A histidine on the last β-strand of the target, a UspA domain-containing protein from Oxalobacteraceae, offers a polar ring at the end of a run of greasy side chains. The backbone of that strand is open to pairing, and a leucine-rich helix lies alongside. All structures and outcomes described here are computed predictions, and none has been measured in an assay.

Target sequence: MYKHILLPTDGSELSEKAIASGVLLAKNIGATVVGVYVVTEPRQDQLEAWLHHDPHYAERRAALFEKFADEYLSFVSNSALAEEVPCTCKLVRASEPYQGIVDTAERSGCDLIIMASHGWKGDASQLLGSETIRVLVHSKVPVLVHKPGADSGT

Starting binder, a 68-residue miniprotein: MTKKQEEEVKEKIEKAAELLREARKIGLFKEGYEYYIAIRDEDADIRISMDHKGKVKVRIVKKKKKKQ

Predicted structure:
């Protein structure tokens, strides 16, 4: 059975529902969990332009993402604690969220990723969010996709 | 595909199906939620799903980039 499960968060309700389900599943099978929040970095030319114009911008942006990371990763760790599931949480930086997710799974020795079908910027009319699709294309480990069903108001 | 590769794919599918059974057993397949597991293997892309009644469905799409 799977032993080490990666649980990505972006702070969205859908990601947090996937995390809650993933924690319960990890408890049932005796697995540990790794929570991850990915902060995207601007391209080097964008960063240099911003720092040239306003050096405080980079520091303020970093402080905001530290606050978001604390909030979003605390949901993962508190959910795991409530179910007595061992948990490690990681803030990672990457050019794109999917890359941070896939790389963290590999570096942490995860054998499963559980993630939502959509994140914050997901279009409800689409089947999968773009970052979820990219994880499915690039992951070297199985990915369990947690999504809403079709029956809501029909 | 070799016989060894076929057995490894079969084991990955069975492991994924077992996980979906455990998820259903603890009530994660409540009305309004769906789950599937995607597996990328060297020779195939595999998708395993389960409905609210516990019916397992497996889809296998063989990769064409590995030509013989």
């Amino acid at each position: 059975m799977y032993k080490h499960i990666l649980l990505p968060t972006d702070g969205s309700e859908l990601s947090e529902k996937a995390i809650a389900s993933g924690v319960l599943l990890a408890k049932n099978i005796g697995a540990t969990v790794v929570g991850v929040y990915v902060v995207t970095e601007p391209r080097q030319d964008q960063l240099e332009a911003w720092l040239h114009h306003d050096p405080h911008y980079a520091e303020r942006r970093a402080a905001l993402f530290e606050k978001f990371a604390d909030e979003y990763l605390s949901f993962v760790s508190n959910s795991a604690l409530a179910e007595e599931v061992p948990c490690t949480c990681k803030l990672v930086r990457a050019s794109e969220p999917y890359q941070g997710i896939v790389d963290t799974a590999e570096r942490s020795g995860c054998d499963l990723i559980i993630m939502a079908s959509h994140g914050w910027k997901g279009d409800a009319s689409q089947l999968l969010g773009s970052e979820t699709i990219r994880v499915l294309v690039h992951s070297k480990v199985p990915v369990l996709v947690h999504k809403p069903g079709a029956d809501s108001g029909t | 595909m070799t016989k060894k590769q076929e057995e490894e794919v079969k084991e990955k599918i069975e492991k994924a199906a077992e996980l979906l059974r455990e998820a259903r057993k603890i009530g994660l397949f409540k009305e309004g939620y769906e789950y599937y597991i995607a597996i990328r293997d060297e020779d195939a892309d595999i998708r395993i799903s389960m409905d609210h009644k516990g019916k397992v469905k497996v889809r296998i799409v063989k990769k064409k980039k590995k030509k013989q």

The binder's first strand, residues 34 to 40, pairs with target Val143, Val145 and Lys147 through backbone hydrogen bonds. Its first helix lies across target Met1, Tyr2 and the helix bearing Leu25, and the connecting loop approaches that histidine, target His146. Every edit is made to the binder, and each variant is compared with the current lead, initially the starting design.

The first variant combines Leu19Glu, Leu28Ser and Glu34Ala. Helix residue Leu19 nestles among target Met1, Tyr2, Leu25, Ile29, Leu112 and Leu144, loop residue Leu28 touches target Ser21, and strand residue Glu34 forms a salt bridge with target Lys147. The predicted verdict is strongly destabilizing for binding. No reliable pose emerges. Burying a carboxylate in the greasy pocket is a plausible cause, though the edits cannot be judged separately.

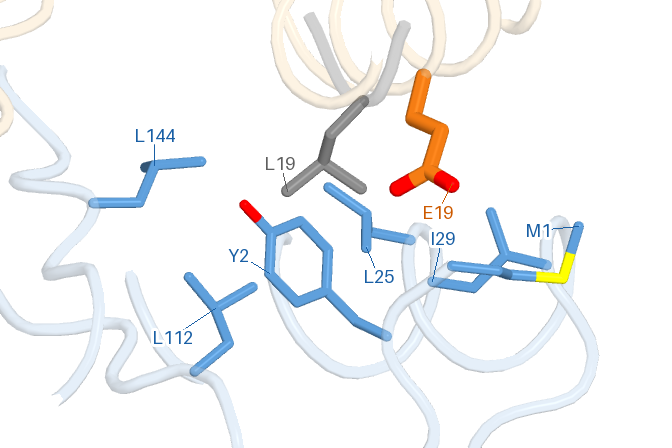
Leu19Glu beside target Met1, Tyr2, Leu25, Ile29, Leu112 and Leu144, with the old side chain gray, the new one orange and target residues blue. Here and below, any dashes link polar atoms that lie close in one sampled model; the discussion ignores those that don't recur across predictions.

Leu28Phe enlarges the loop side chain that rests on target Ser21. Its computed effect on binding is unfavorable. The ring keeps that contact and reaches target Leu25 as well, so the contacts do not explain the loss. A rigid aromatic may simply fit this spot less comfortably.

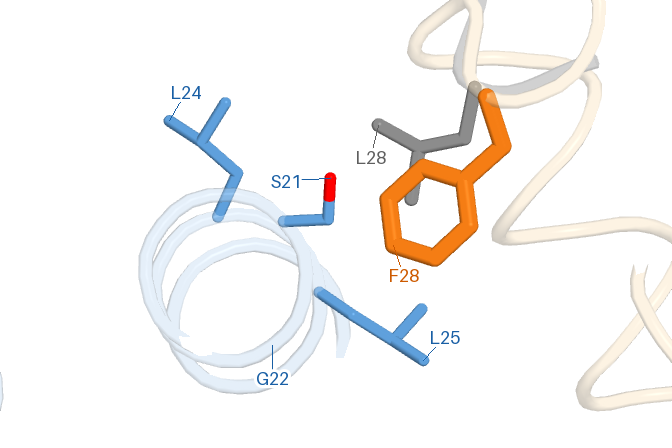
Leu28Phe with target Ser21, Gly22, Leu24 and Leu25.

Glu31Tyr alters a loop residue that has no lasting contact with the target. Predicted affinity holds steady. The tyrosine finds no partner either, suggesting that this position lies outside the working interface. The starting design remains the current lead.

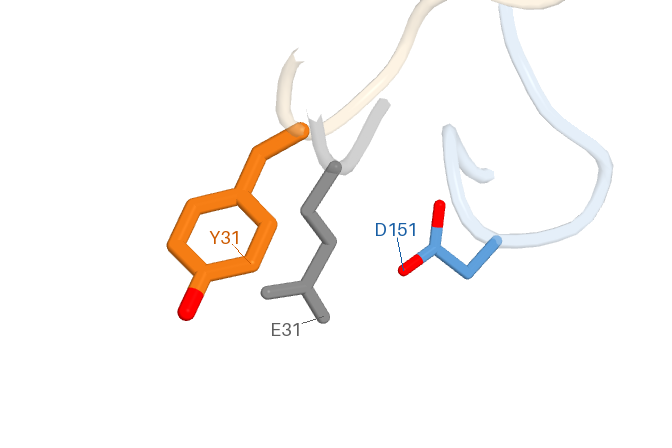
Glu31Tyr near target Asp151.

Tyr35His replaces a strand residue that hydrogen-bonds to target Ser21 and His146 and lies against Leu144 and His146. The edit is expected to leave binding about as it is, and is not kept. His35 still touches target His146 and bonds to the backbone of Lys147, while binder Tyr33 loses hold of target Lys17. The tyrosine's own hydrogen bonds appear replaceable.

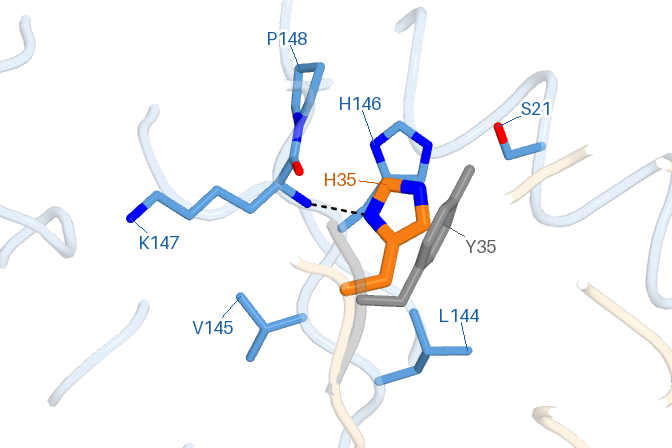
Tyr35His with target Ser21, Leu144, His146 and Lys147.

Lys12Glu, Glu34Asp and Ala38Leu come together. Helix residue Lys12 grazes target Tyr2, Glu34 pairs with the charge of target Lys147, and Ala38 bonds to target Val143 through its backbone. Modelled binding trails that of the current lead. Glu12 gains a hydrogen bond to target Tyr2 and Leu38 reaches target Leu136, but the shorter Asp34 loses the salt bridge. That loss or the extra bulk at 38 could outweigh the gains.

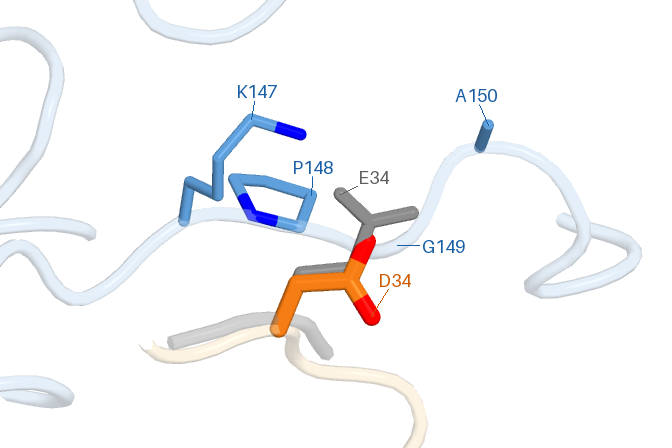
Glu34Asp with target Lys147, Pro148 and Gly149.

Tyr36Arg, Ile37Trp and Ala38Leu rewrite the middle of the strand, where the old residues meet target Val145 and Lys147, Leu144, and Val143, respectively. The combination is predicted to be severely destabilizing for binding, and the complex can no longer be modelled with confidence. Neighbors in a strand point to opposite sides, so these edits may crowd both faces of the shared sheet while bringing a charge to nonpolar surface.

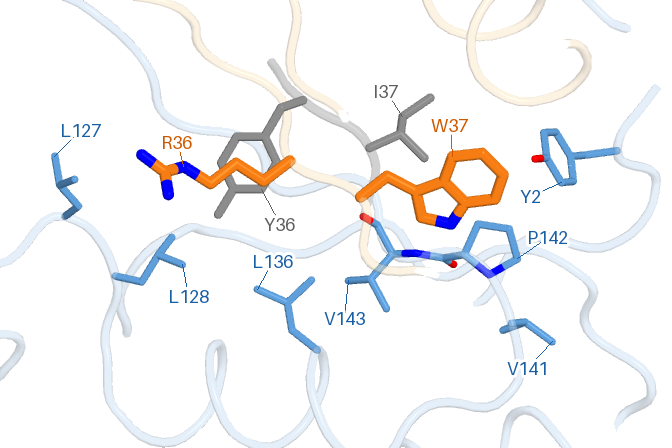
Tyr36Arg and Ile37Trp with target Leu128, Leu136, Pro142 and Val143.

Tyr35Met removes the ring that touches target Leu144 and His146, along with its hydrogen bonds to Ser21 and His146. The predicted effect on binding is favorable, and this variant becomes the current lead. Met35 keeps the packing on both target residues. Nearby, binder Leu28 gains target Leu25, while binder Leu19 draws away from target Leu25, Leu112 and Leu144. A flexible, nonpolar chain probably settles here more easily than either tyrosine or histidine.

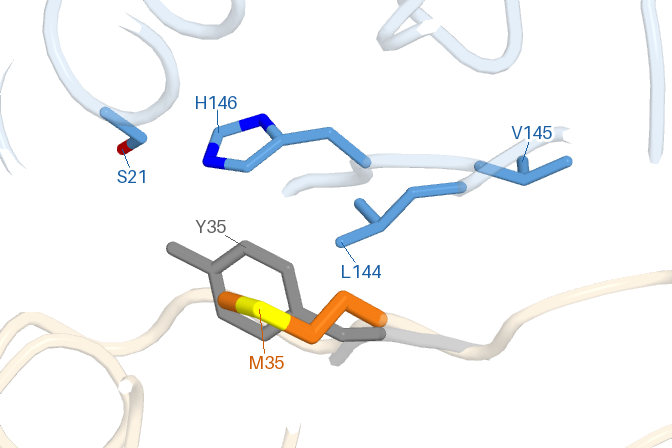
Tyr35Met with target Ser21, Leu144 and His146.

The next variant carries Ala23Tyr, Leu28Tyr and Gly32Leu. Helix residue Ala23 touches target Leu25, Leu28 touches target Ser21 and Leu25, and loop residue Gly32 makes a backbone bond to target Gly149. Computed affinity falls sharply. Tyr23 reaches target Ser21 and Leu144, Tyr28 meets target Leu24, and Leu32 leans on target His146, but backbone bonds to target Gly149 and Tyr2 disappear. The added bulk may wedge the binder out of its seat.

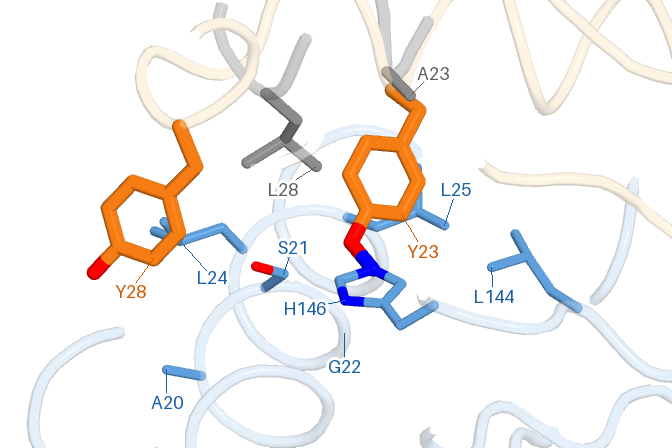
Ala23Tyr and Leu28Tyr with target Ser21, Leu24, Leu25 and Leu144.

Ala38Val adds a branch to the strand residue paired with target Val143. In the model, it leaves binding essentially unchanged, so alanine stays. Val38 preserves the backbone pairing and touches target Leu136. There seems to be room for modest growth, but little reward for it.

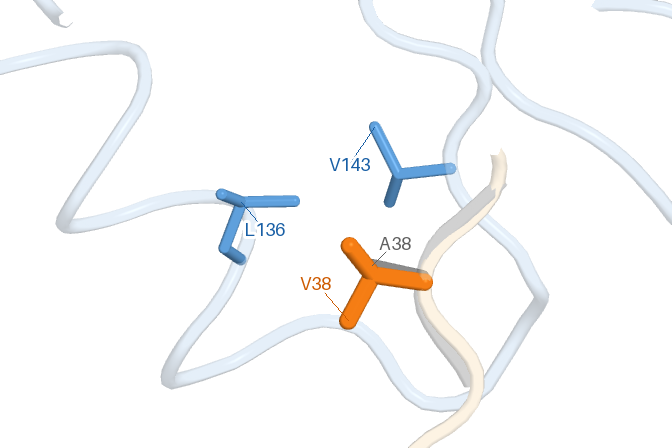
Ala38Val with target Leu136 and Val143.

Leu19Arg, Glu34Asp and Arg40Leu alter the residue resting on target Met1, Tyr2 and Ile29, the salt bridge to target Lys147, and the arginine that bonds to the backbone of target Val137. Predicted binding falls far behind that of the current lead, with no trustworthy pose. Both charges tried at 19 now coincide with this result, which suggests a need for a nonpolar residue, although neither was tested alone.

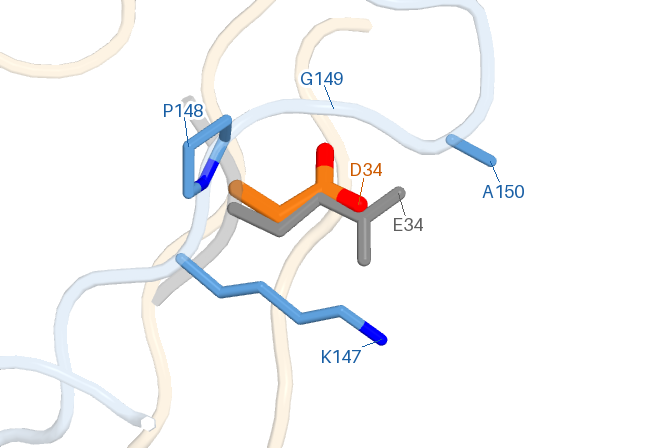
Glu34Asp with target Lys147, Pro148, Gly149 and Ala150.

Tyr36Leu, Ala38Ser and Arg40Phe run along one face of the strand, whose residues contact target Val145, Val143 and Val137. The computed verdict is destabilizing for binding. The backbone pairing survives, and Phe40 spreads over target Leu136, Ser139, Val141, Pro142 and Val143. However, the hydrogen bond to target Val137 is gone and binder Ile39 leaves target Pro142. The broader packing may not repay the loss of that anchor and of the ring at 36.

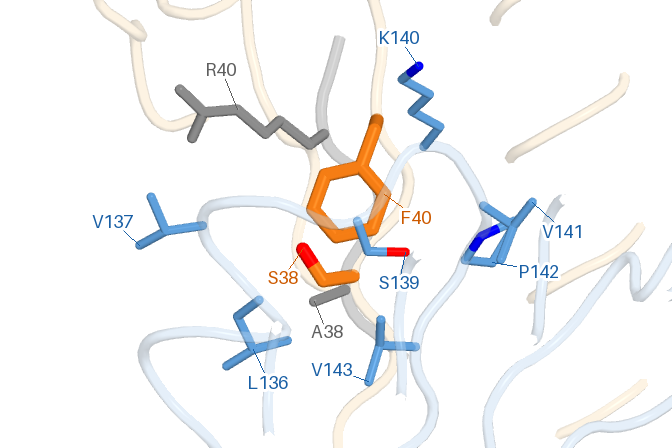
Arg40Phe and Ala38Ser with target Leu136, Val137, Val141, Pro142 and Val143.

Ile37Val trims a methyl group from the strand residue lying on target Leu144. Its predicted effect on binding is negligible, and it is not carried forward. Val37 holds the same contact, while binder Leu19 shifts toward target Leu25, Leu112 and Leu144. Both side chains are nonpolar and β-branched, which presumably suits the strand equally well.

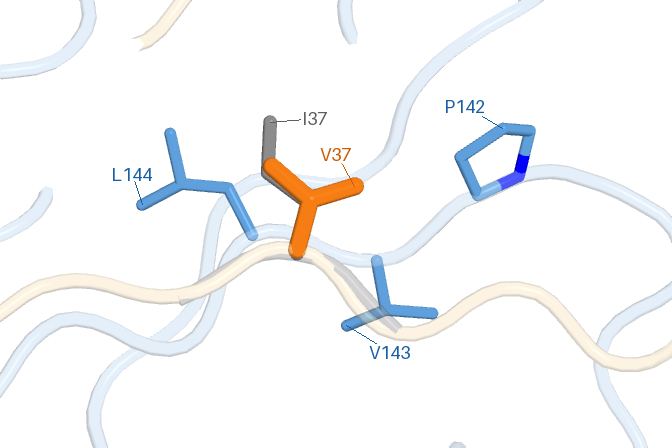
Ile37Val with target Pro142, Val143 and Leu144.

Tyr33Gln, Glu34Ser and Met35Phe span the entry to the strand. Tyr33 touches target Lys17 and His146, Glu34 holds target Lys147 by both backbone and side chain, and Met35 lies on target Leu144 and His146. Modelled affinity falls. Phe35 retains its neighbors, but Gln33 moves to target Pro148 and Gly149, and Ser34 loses steady contact altogether, including its backbone bond. Fraying at this end of the sheet is a likely contributor.

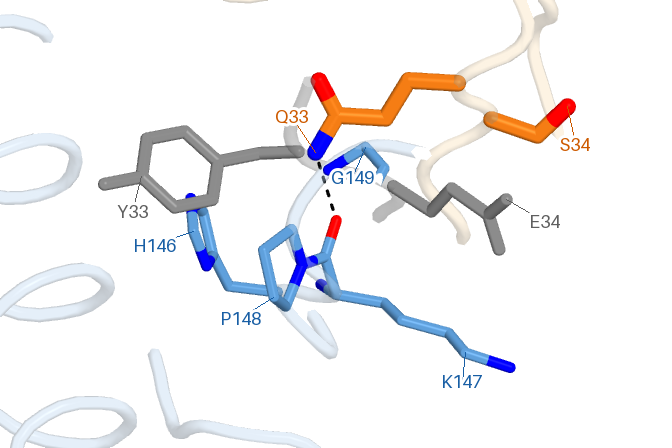
Tyr33Gln and Glu34Ser with target His146, Lys147, Pro148 and Gly149, the old binder superimposed on the new pose.

Leu19Ile, Ala23Gly and Arg47Gln change the helix residues touching target Met1, Tyr2, Ile29 and Leu25, plus a second-strand residue that brushes target Leu136. Together they are expected to weaken binding. Ile19 retains only target Tyr2, Gly23 scarcely reaches target Leu25, and Gln47 has no steady partner. Thinner packing probably matters, and both isoleucine and glycine favor a helix less than the residues they replace.

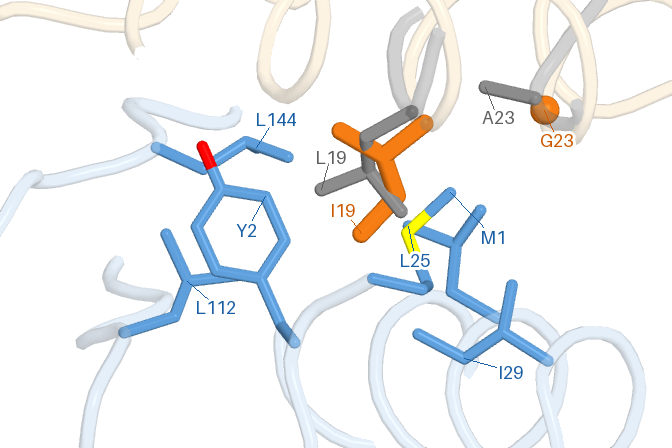
Leu19Ile and Ala23Gly with target Met1, Tyr2, Leu25 and Ile29.

In the variant with Lys15Phe, Tyr36Glu and Arg47Ser, the outgoing residues touch target Met1 and Tyr2, Val145, and, faintly, Leu136. Computed binding lags behind that of the current lead. Phe15 keeps the lysine's contacts and Ser47 makes no lasting ones. Glu36 forms a salt bridge with target Lys147 but stops packing on Val145. An exposed charge pair may be poor compensation for uncovering nonpolar surface.

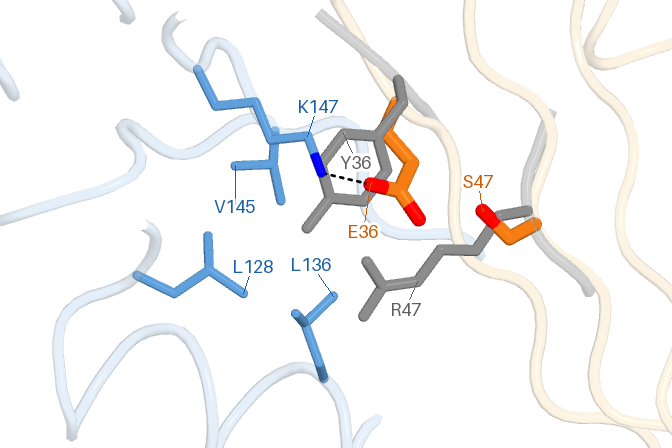
Tyr36Glu and Arg47Ser with target Leu128, Leu136, Val145 and Lys147.

Leu28Ile, Tyr36Ile and Ala38Leu put branched aliphatic chains where the binder meets target Ser21 and Leu25, Val145, and Val143. The prediction is that they greatly destabilize binding. Ile28 adds target Leu24 and Leu38 adds target Leu136, while Ile36 keeps only its backbone pairing. Lost cover over target Val145 may contribute, though the contacts hardly explain so large a drop. Leucine at 38 has appeared only in variants that fare worse, but always with other edits.

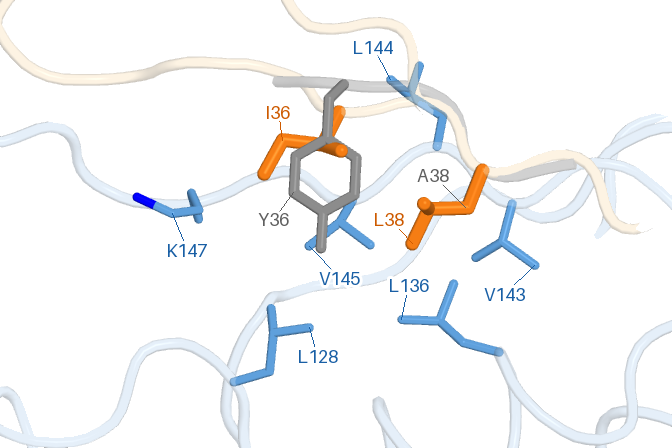
Tyr36Ile and Ala38Leu with target Leu128, Leu136, Val143 and Val145.

Glu22Leu, Tyr33Glu and Tyr36Phe are combined next. Helix residue Glu22 hydrogen-bonds to target Asn28, Tyr33 rests on target Lys17 and His146, and Tyr36 covers target Val145. The net computed effect on binding is about nil, and the current lead stands. Glu33 hydrogen-bonds to target His146, and Phe36 extends to target Leu128 and Leu136. Leu22 gives up the bond to target Asn28, and binder Gly32 loses its bond to target Gly149, so gains and losses may cancel.

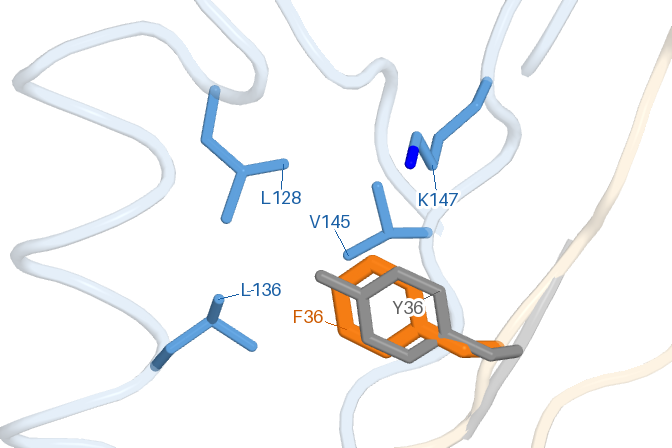
Tyr36Phe with target Leu128, Leu136, Val145 and Lys147.

Glu22Gln removes the charge from the residue that bonds to target Asn28 and touches Ile29. Predicted affinity stays level, and the edit is set aside. Gln22 reproduces both contacts, as an amide of similar length can, so the charge itself appears unnecessary.

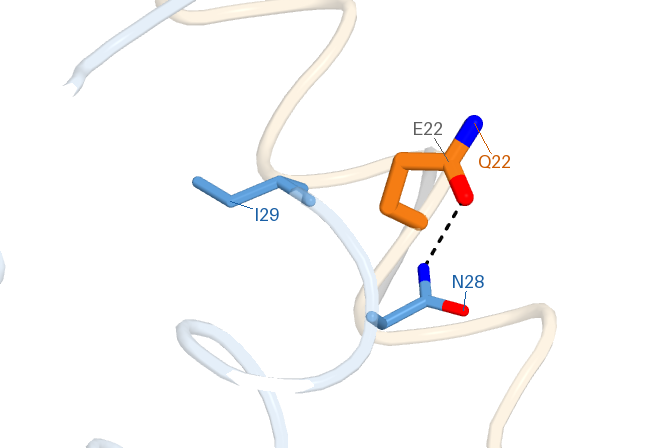
Glu22Gln with target Asn28 and Ile29.

Tyr33Asp, Glu34Ile and Tyr36Phe replace the ring on target Lys17 and His146, the salt bridge to target Lys147, and the ring on target Val145. The edits are predicted to strengthen binding, and the variant becomes the current lead. Asp33 hydrogen-bonds to target His146 and the backbone of Gly149, although binder Gly32 loses its own bond there. Ile34 keeps the backbone pairing with target Lys147 without a salt bridge, and Phe36 packs on target Leu128, Leu136 and Val145. Isoleucine's preference for strands and the more nonpolar ring may both help, but no edit can be credited alone. Tyr36Phe also occurred in a neutral variant.

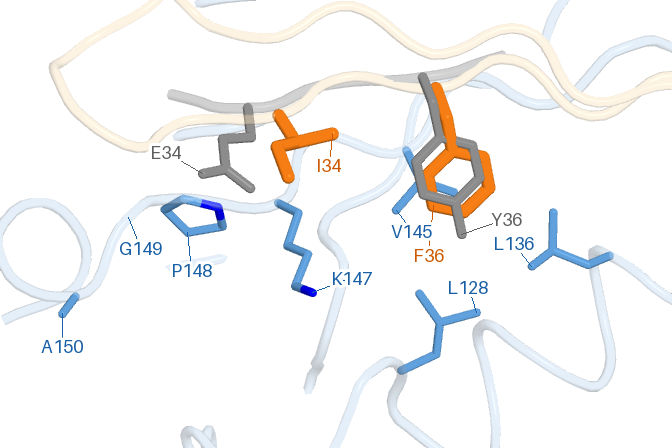
Tyr36Phe and Glu34Ile with target Leu128, Leu136, Val145 and Lys147.

This variant is the best design overall. It carries Tyr33Asp, Glu34Ile, Tyr35Met and Tyr36Phe, has a confidently modelled interface, and is predicted to bind better than the starting design.

Final binder sequence: MTKKQEEEVKEKIEKAAELLREARKIGLFKEGDIMFIAIRDEDADIRISMDHKGKVKVRIVKKKKKKQ

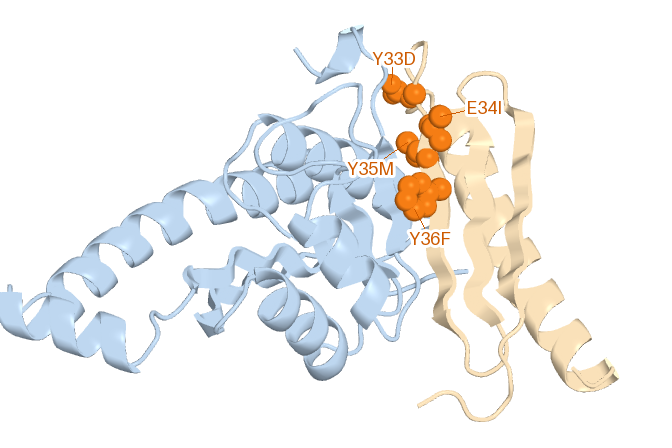
The whole final complex, with the target pale blue, the binder pale orange and the side chains that differ from the start as orange spheres.

For this target, the predictions favor a binder strand that keeps its backbone pairing with target Val143, Val145 and Lys147 and is largely nonpolar. They prefer flexible methionine at binder position 35, against target Leu144 and His146, the only gain traced to a single edit. They also favor an aromatic at 36, isoleucine or valine at 37, and alanine or valine at 38. At the strand's entry, the best design has aspartate at 33 bonding to target His146 and isoleucine at 34, so the salt bridge to target Lys147 appears dispensable. At its exit, arginine at 40 holds the backbone of target Val137.

On the binder's helix and loop, the predictions favor leucine at 19 in the greasy pocket, alanine at 23, leucine at 28, and glutamate or glutamine at 22 facing target Asn28. They argue against phenylalanine at 28 and, less certainly because the edits came in groups, against charge at 19 or 36, aliphatic replacements at 36, and bulky residues at 23, 37 or 38. Extra contacts alone do not reliably improve predicted binding at this site.